Q: The target is a winged helix DNA-binding domain-containing protein from Bacillales, possibly just one domain of it: MQTIELSVQEIRNLRLCAQQLSVDTETQNISIEKILQTNCGVQAQYPSDAALALHVRMNNLTSKDLKQILIDERTIVRTWCMRGTLHFLAAEDFHWLIGLHGEVFIQKSKRRYEQLGIDEKLYEKCIDKLYLLFSQSESLTRDEVKDYLMTQGIKLEGQAPYHLLRRAALNGLICFGPDRKSEPTYVLVENWLKIKPQHLSKEEALHTLVRRYLEAYGPATLADLANWSGLPLKTIRQGWKSVSNEMIEVKNGEHRLYMLEEQFLSNKSKIIDSSVLLVPAYDTYLLGYQNRELILSPNAEKDVYRGGGLLRPAIVINGYIVGSWEIKHYQRRIEVRINALPEIVEPVQKEINLEVQRVGTFFGMPAELIL

The starting design is a 63-residue minibinder: MTDDEKMDLGLEVAEKLKERFGAASYQLYNDPMLNSFDMDFYNRDGERIDEAELFFGTLEVIE

In silico complex, binder last:
Amino acid sequence: MQTIELSVQEIRNLRLCAQQLSVDTETQNISIEKILQTNCGVQAQYPSDAALALHVRMNNLTSKDLKQILIDERTIVRTWCMRGTLHFLAAEDFHWLIGLHGEVFIQKSKRRYEQLGIDEKLYEKCIDKLYLLFSQSESLTRDEVKDYLMTQGIKLEGQAPYHLLRRAALNGLICFGPDRKSEPTYVLVENWLKIKPQHLSKEEALHTLVRRYLEAYGPATLADLANWSGLPLKTIRQGWKSVSNEMIEVKNGEHRLYMLEEQFLSNKSKIIDSSVLLVPAYDTYLLGYQNRELILSPNAEKDVYRGGGLLRPAIVINGYIVGSWEIKHYQRRIEVRINALPEIVEPVQKEINLEVQRVGTFFGMPAELIL
Amino acid sequence: MTDDEKMDLGLEVAEKLKERFGAASYQLYNDPMLNSFDMDFYNRDGERIDEAELFFGTLEVIE
């Protein structure tokens, strides 16, 4: 394996390019599907955060475009995946991603199912009945599922209907459909998706996951991948080993990172003069790494990484996370407040204002920078 | 209550429970569909503390 030595800034630049966060002004129309395929999804616990993450990476994203792709074209899907959290995924990747993640997060939830009274026998009975119901329906809300099961002699109380649906989704049976009156719905995957998701063996899926992760997050480590995916280290180590002949080692002091050689050769000549980004909470740049020493200012750490996995929106300058930002919505405008050290933000205040205007465009409102 | 305020409350509760359980760390799972947090607590070796899950699983905010 070849070893190269890079500066911290060169590593940051490679990561920015890998994640489609280059400030390159080329007029390329990267698609939402391509971003999701490369990054193996974008976290979508809040669809607006995921949409803003996409907006930061591409030209001219609108809410209509996202809705059209999700509902009409169905080339992307929303479901639970990495770390057991909701993601937008490329529909092509649905089967192999759920195949790697689903059972892991079902097993982690076994105690919760016991607390809710959902033993294996009840679950199997519910799934059989839900398969028939979804086969005859376009989409169903959680309450419609609950009400149907009640007519079948199955009463689910509290959070049990939610966890039943989540487990069914982690099994690959259902995914999210179109919202009705701002309420989420679910659909049967085999009836909903218009493209055939790719089928991979477990070994092929692990190999693909490692390659996709390094393409979007490299230079990185096996521990970073384990942290990002939420998969057991022993599981992903096999996939990592299968890709290792395509890797180079990147050295910086005591840091030993890995990336695809092809990616390095493709990106090493790209120049990033200046980069100022406002990324949303749970952006892939924020979630991608267990060891954040190369990209995270100590002054921003507690502000952005609040603890327990909770993240805030971040201001990123030349790949370095230096603070947070927030939006306050008014009737006819938004205000974007930056929380970072003045000496860091003052030299790039014009660039920050341009990014604030991009946030305004995303929300369809005038935006004002508040320092 | 805003989502940020719910996060702050969740963190406050998690810090107190971390101390009570003798945990080294915790993970919160904000679930906007349930308007709740689930919490897992971990020992120094990174293993989940099962007794901690029995004491708390979901934090709901009444508005």

How does it sit?

A: Its first helix and first strand meet the target loop from Arg306 to Arg312. Binder Met33 and Leu34 lie against target Tyr162 and its neighbours, while binder Arg48 and Glu53 reach a positively charged target helix. All structures here, and all gains, losses and ties, are computed rather than measured.

Q: Binder Leu11 rests on target Arg306, Gly307 and Leu310, Gln27 hydrogen-bonds to target Gly308, and Ser36 grazes target Gln159. What happens to affinity with Leu11→Trp + Gln27→Asn + Ser36→Asn?

A: Predicted affinity falls sharply, and no reliable pose emerges. Tryptophan may be too bulky beside the loop, though the edits aren't separated. The start remains the template, the best design so far, on which edits are made.

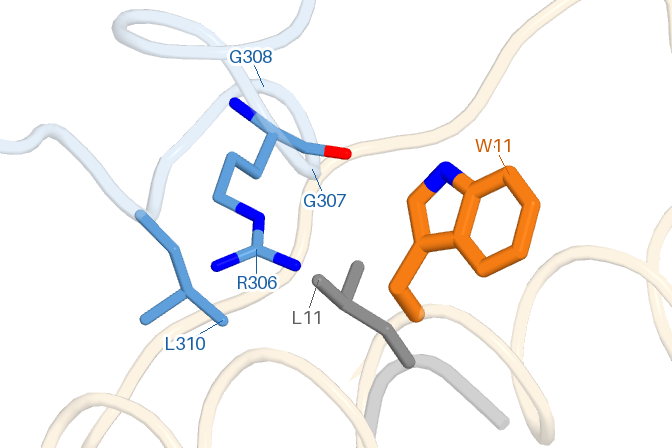
Binder Leu11→Trp beside target Arg306 and Leu310, with the old side chain gray, the new one orange and target residues blue. These views use one predicted model apiece and draw its polar contacts as dashes; a bond that most other predictions lack is treated as absent in the text.

Q: Binder Tyr26 and Leu28 contact target Gly308, while binder Met33 and Leu34 cover target Tyr162. Up, down or flat: binding after Tyr26→Asn + Leu28→Pro + Met33→Ser + Leu34→Gly?

A: Far down in the prediction, with no trustworthy placement. Proline cannot donate a backbone hydrogen bond, which may break the pairing with target Gly308, and the other edits strip away nonpolar surface.

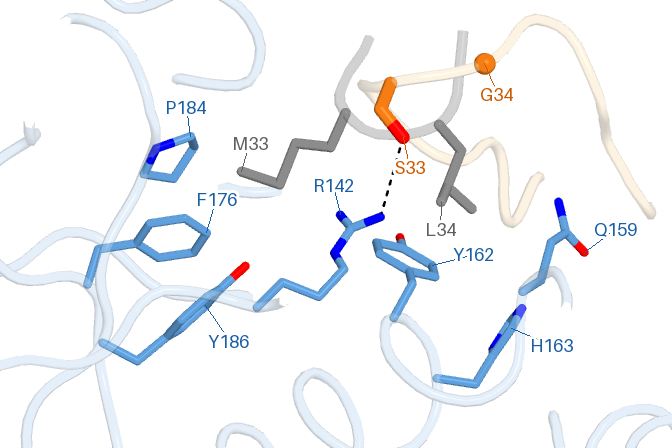
Binder Met33→Ser + Leu34→Gly near target Gln159, Tyr162 and Phe176.

Q: Binder Asn30 hydrogen-bonds to target Tyr46, Met33 nestles among target Leu86, Tyr162, Phe176 and Pro184, Phe37 meets target Leu310, and Glu63 has no steady partner. Would Asn30→Leu + Met33→Gln + Phe37→Met + Glu63→Ile help or hurt?

A: Neither, as modelled, so the template stays. Binder Leu30 lies against target Tyr46 and Gln33 hydrogen-bonds to target Tyr186, but Met37 hardly reaches target Leu310. Gains and losses may cancel.

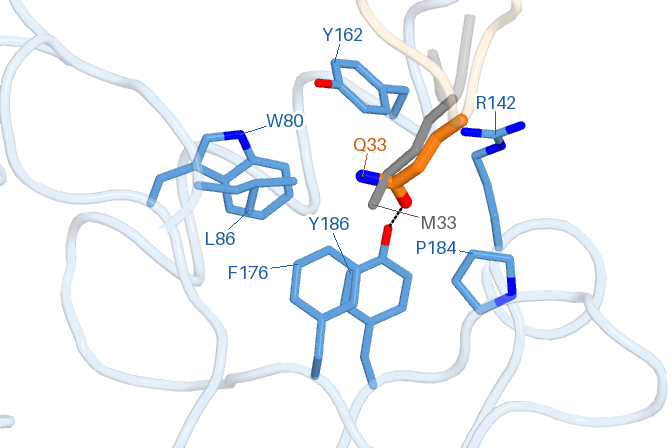
Binder Met33→Gln among target Tyr162, Phe176 and Tyr186.

Q: Binder Asp8 forms a salt bridge with target Arg306, which binder Leu11 also touches. Binder Glu53 pairs with target Arg111, which binder Asp50 brushes. Claim: Asp8→Ser + Leu11→Phe + Asp50→Glu + Glu53→Val beats the template. Agree or disagree?

A: Disagree; it is predicted to bind worse, and its pose is uncertain. Losing the salt bridges or enlarging Leu11 could be responsible.

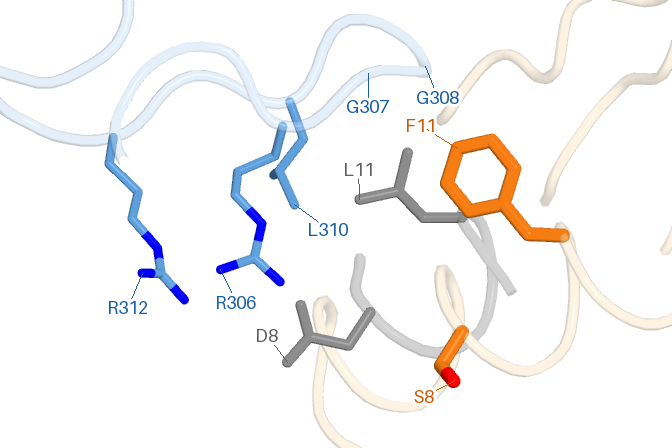
Binder Asp8→Ser + Leu11→Phe beside target Arg306, Leu310 and Arg312.

Q: Binder Asp3 only grazes target Tyr46. Rate Asp3→Val: helps, hurts or neutral?

A: It helps greatly in the prediction, and this becomes the template. Val3 makes no lasting contact. Elsewhere, binder Glu51 pairs with target Arg111, Glu53 switches to target Arg112, and Met33 loses its backbone hydrogen bond to target Arg142. Local contacts don't explain the gain, but removing a negative charge near target Asp49 may relieve repulsion.

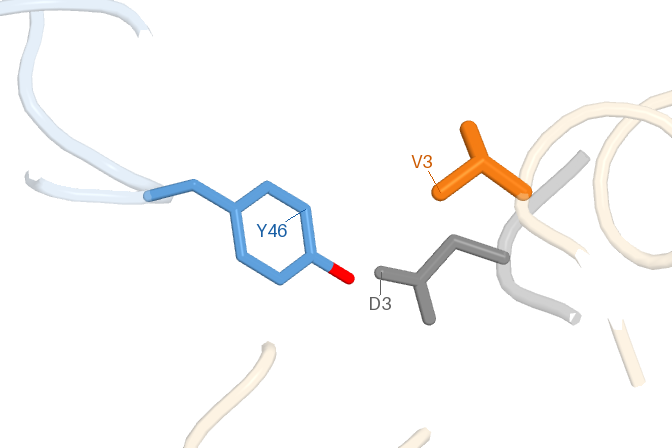
Binder Asp3→Val near target Tyr46.

Q: Binder Leu28 and Phe37 press on target Leu310, Met33 meets target Tyr162 and Phe176, and Glu53 pairs with target Arg112. What does Leu28→Tyr + Met33→Leu + Phe37→Lys + Glu53→Leu do to affinity?

A: Computed affinity drops steeply, leaving no dependable pose. Extra bulk and charge may spoil the nonpolar cluster around target Leu310, and leucine cannot keep Glu53's salt bridge.

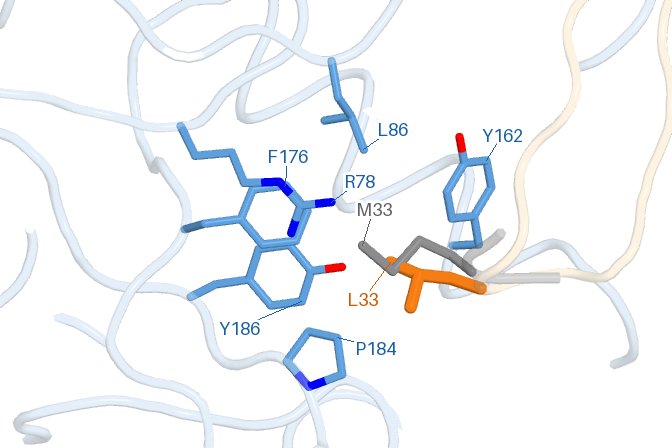
Binder Met33→Leu among target Leu86, Tyr162 and Phe176.

Q: Binder Arg48 hydrogen-bonds to the backbone of target Lys108, Ala52 has no steady partner, and Phe55 leans on target Gln159. Up, down or flat after Arg48→Glu + Ala52→Trp + Phe55→Leu?

A: Predicted binding goes far down. Without a settled pose the cause is unclear, though tryptophan may not fit where alanine sits.

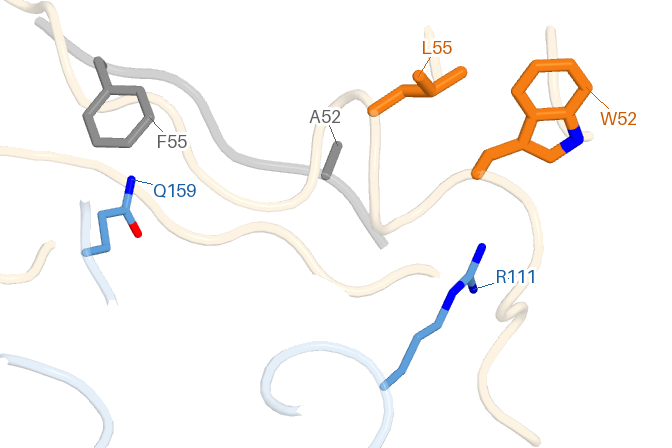
Binder Ala52→Trp + Phe55→Leu, laid onto the earlier design's pose, near target Arg111 and Gln159.

Q: Binder Asp8 pairs with target Arg306, Pro32 touches target Gln45 and Tyr46, and Leu34 touches target Gln159 and Tyr162. Would Asp8→Tyr + Pro32→Ile + Leu34→Phe help or hurt?

A: It is expected to hurt badly, and the binder finds no clear position. The edits remove a salt bridge, and may also loosen and crowd the binder's loop.

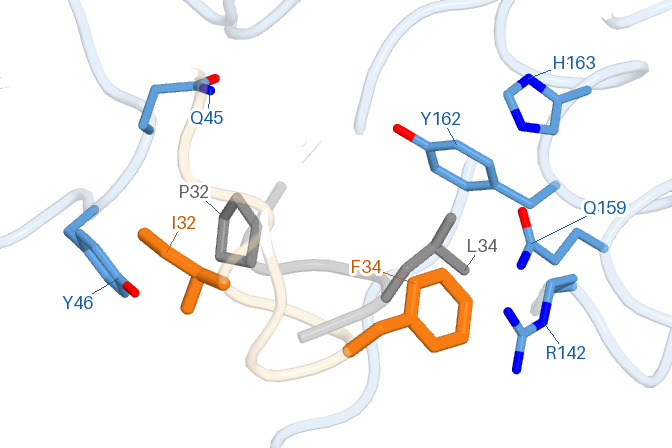
Binder Pro32→Ile + Leu34→Phe, laid onto the earlier design's pose, near target Tyr46, Gln159 and Tyr162.

Q: Binder Val3 has no steady contact, while Asn30 and Asp31 hydrogen-bond to target Tyr46 and Tyr162 respectively. Claim: Val3→Arg + Asn30→Leu + Asp31→Asn binds better than the template. Agree?

A: Agree, it is predicted to bind better and becomes the template. Binder Arg3 forms a salt bridge with target Asp49 and joins binder Leu30 against target Tyr46. Asn31 keeps its hydrogen bond without the charge. Better charge matching and coverage of the tyrosine ring may both contribute, but no edit is isolated.

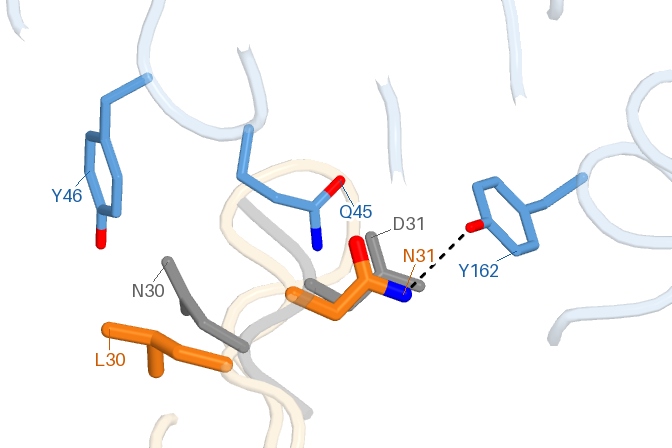
Binder Asn30→Leu + Asp31→Asn beside target Gln45, Tyr46 and Tyr162.

Q: With binder Arg3 now engaging target Tyr46 and Asp49, how does Arg3→His rate?

A: Neutral in the prediction, so Arg3 stays. His3 loses the salt bridge and only skims target Tyr46. That suggests the bridge is dispensable, and avoiding aspartate here matters more.

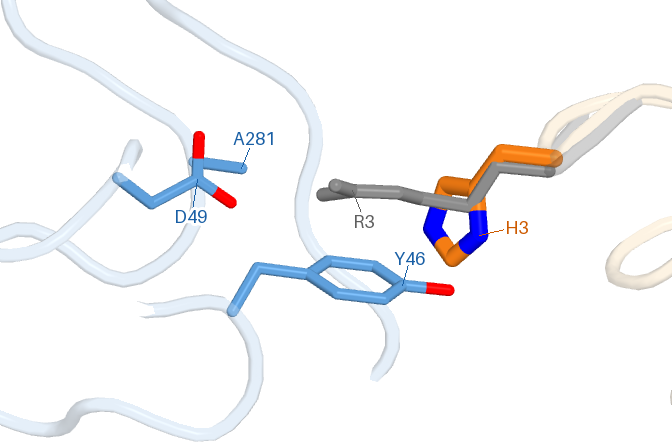
Binder Arg3→His near target Tyr46, Asp49 and Ala281.

Q: Binder Met33 sits by target Phe176, Phe37 on target Leu310 and Arg48 on target Lys108, while Glu63's backbone bonds to target Arg111 and Gln115. What happens to affinity with Met33→Gln + Phe37→Met + Arg48→Gln + Glu63→Ile?

A: Modelled affinity rises, making this the template. Binder Gln33 fits against target Leu86, Tyr162 and Phe176, its backbone bonding to target Arg142. Met37 keeps the contact with target Leu310, Gln48 just brushes target Lys108, and Ile63 retains the bond to target Gln115. Three of these edits appear in an earlier neutral design, so Arg48→Gln or the changed background may make the difference.

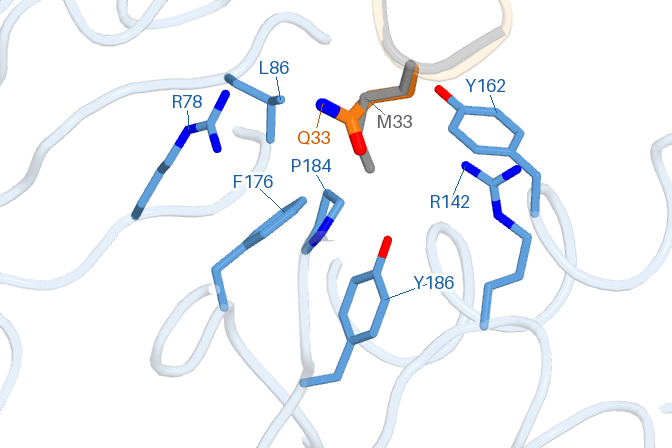
Binder Met33→Gln among target Leu86, Arg142, Tyr162 and Phe176.

Q: Binder Tyr29 rests on target Thr85. Up, down or flat after Tyr29→Phe?

A: Flat, as computed, and the template keeps tyrosine. Phe29 makes the same contact, so the hydroxyl seems to add little.

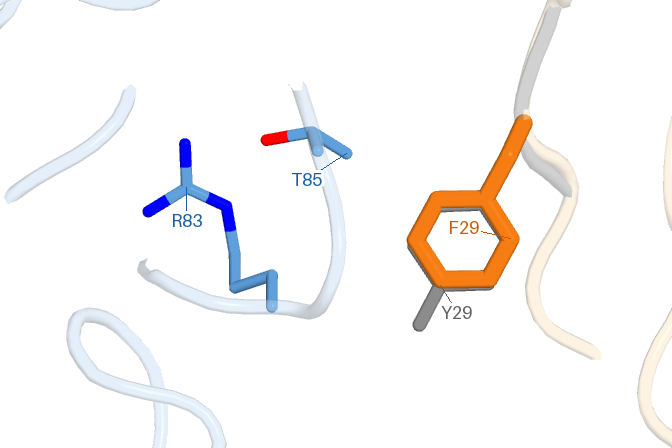
Binder Tyr29→Phe beside target Arg83 and Thr85.

Q: Binder Met7, Leu11 and Leu28 all gather on target Leu310. Would Met7→Gly + Leu11→Arg + Leu28→Lys help or hurt?

A: Hurt, by the prediction. Binder Lys28 hydrogen-bonds to target Gly308 and Gly309, but the packing around target Leu310 largely disappears, including that from binder Met37. Polar contacts apparently cannot replace it.

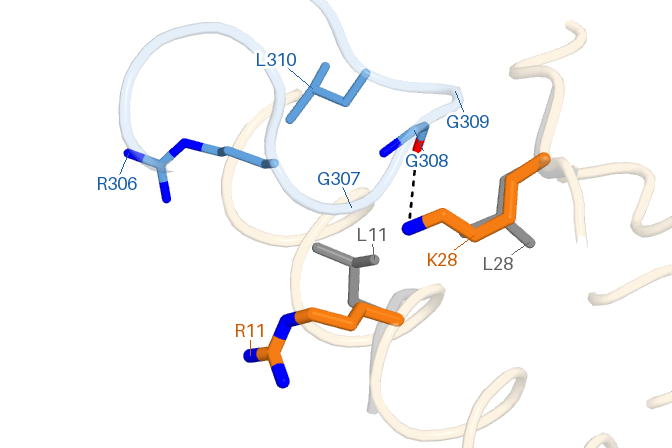
Binder Leu11→Arg + Leu28→Lys along the target loop from Arg306 to Leu310.

Q: Binder Asn31 hydrogen-bonds to target Tyr162. Claim: Asn31→Trp makes a better binder. Agree or disagree?

A: Disagree; predicted binding is far worse. Trp31 contacts target Trp80, Leu86, Tyr162 and Phe176, but the hydrogen bond is gone, and binder Gln33 loses target Leu86, Arg142 and Tyr162. The large ring probably competes for the pocket that Gln33 occupies.

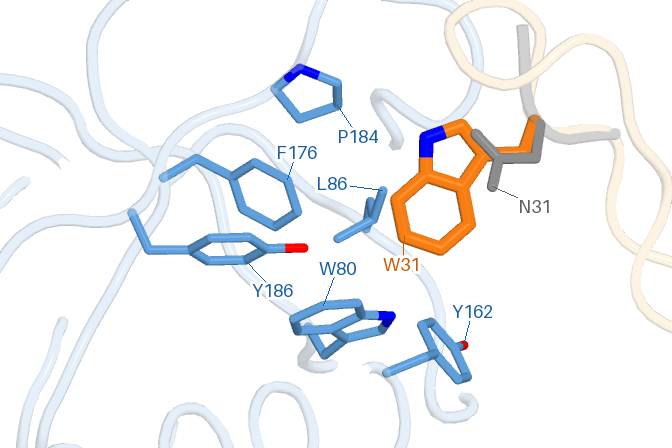
Binder Asn31→Trp, with the old binder laid onto the new pose, among target Trp80, Leu86, Tyr162 and Phe176.

Q: Binder Leu11 and Leu28 touch target Leu310, Ala52 has no steady partner, and Phe55 meets target Gln159. Rate Leu11→Phe + Leu28→Phe + Ala52→Glu + Phe55→Tyr.

A: It hurts modelled binding severely. Tyr55 keeps its contact and Glu52 gains none, while binder Phe11, Phe28 and Met37 all lose target Leu310. Rigid rings seem to fit this cluster poorly, although they are nonpolar too.

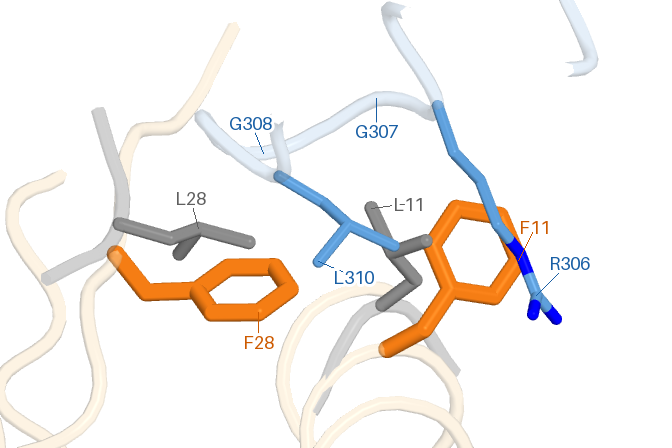
Binder Leu11→Phe + Leu28→Phe beside target Arg306, Gly308 and Leu310.

Q: Binder Tyr29, Leu30, Gln33 and Phe55 contact target Thr85, Tyr46, Tyr162 and Gln159 respectively. What happens to affinity with Tyr29→Ser + Leu30→Phe + Gln33→Tyr + Phe55→His?

A: Expected affinity falls. Binder Phe30 adds target Leu310, and Tyr33 hydrogen-bonds to target Arg78 but leaves target Tyr162 and Arg142. Ser29 loses its partner, and His55 scarcely reaches target Gln159. The losses plausibly outweigh the additions.

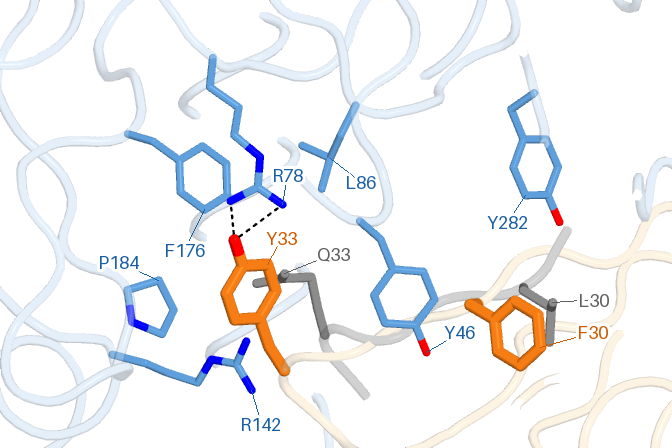
Binder Leu30→Phe + Gln33→Tyr near target Tyr46, Arg78 and Phe176.

Q: Which design is best overall?

A: The one carrying Asp3→Arg + Asn30→Leu + Asp31→Asn + Met33→Gln + Phe37→Met + Arg48→Gln + Glu63→Ile, predicted to bind far better than the start: MTRDEKMDLGLEVAEKLKERFGAASYQLYLNPQLNSMDMDFYNRDGEQIDEAELFFGTLEVII

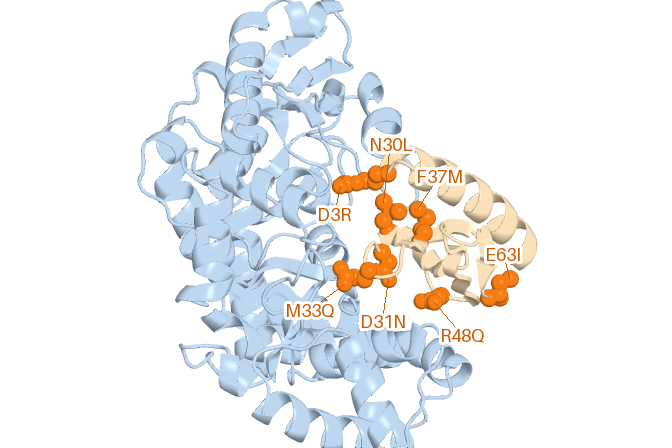
The whole final complex, with the target pale blue, the binder pale orange and side chains that differ from the start as orange spheres.

Q: What does this target want from a binder?

A: The predictions favor nonpolar side chains around target Leu310, supplied by binder Met7, Leu11, Leu28 and Met37, with Leu28's backbone bonded to target Gly308. Near target Tyr162, they favor a small hydrogen-bonding residue at binder position 31, glutamine or methionine at 33, and keeping Pro32 and Leu34. Binder Leu30 covers target Tyr46, and either tyrosine or phenylalanine serves at 29.

Acidic side chains face the target's basic patches: binder Asp4 and Asp8 at target Arg306 and Arg312, and binder Asp40, Asp50 and Glu53 at target Lys108, Arg111 and Arg112. Binder position 3, near target Asp49, does better neutral or positive.

The clearest things to avoid, on these predictions, are aspartate at 3 and tryptophan at 31. Aromatic or charged residues at 11 and 28 also look unfavorable, though that evidence comes only from combined edits.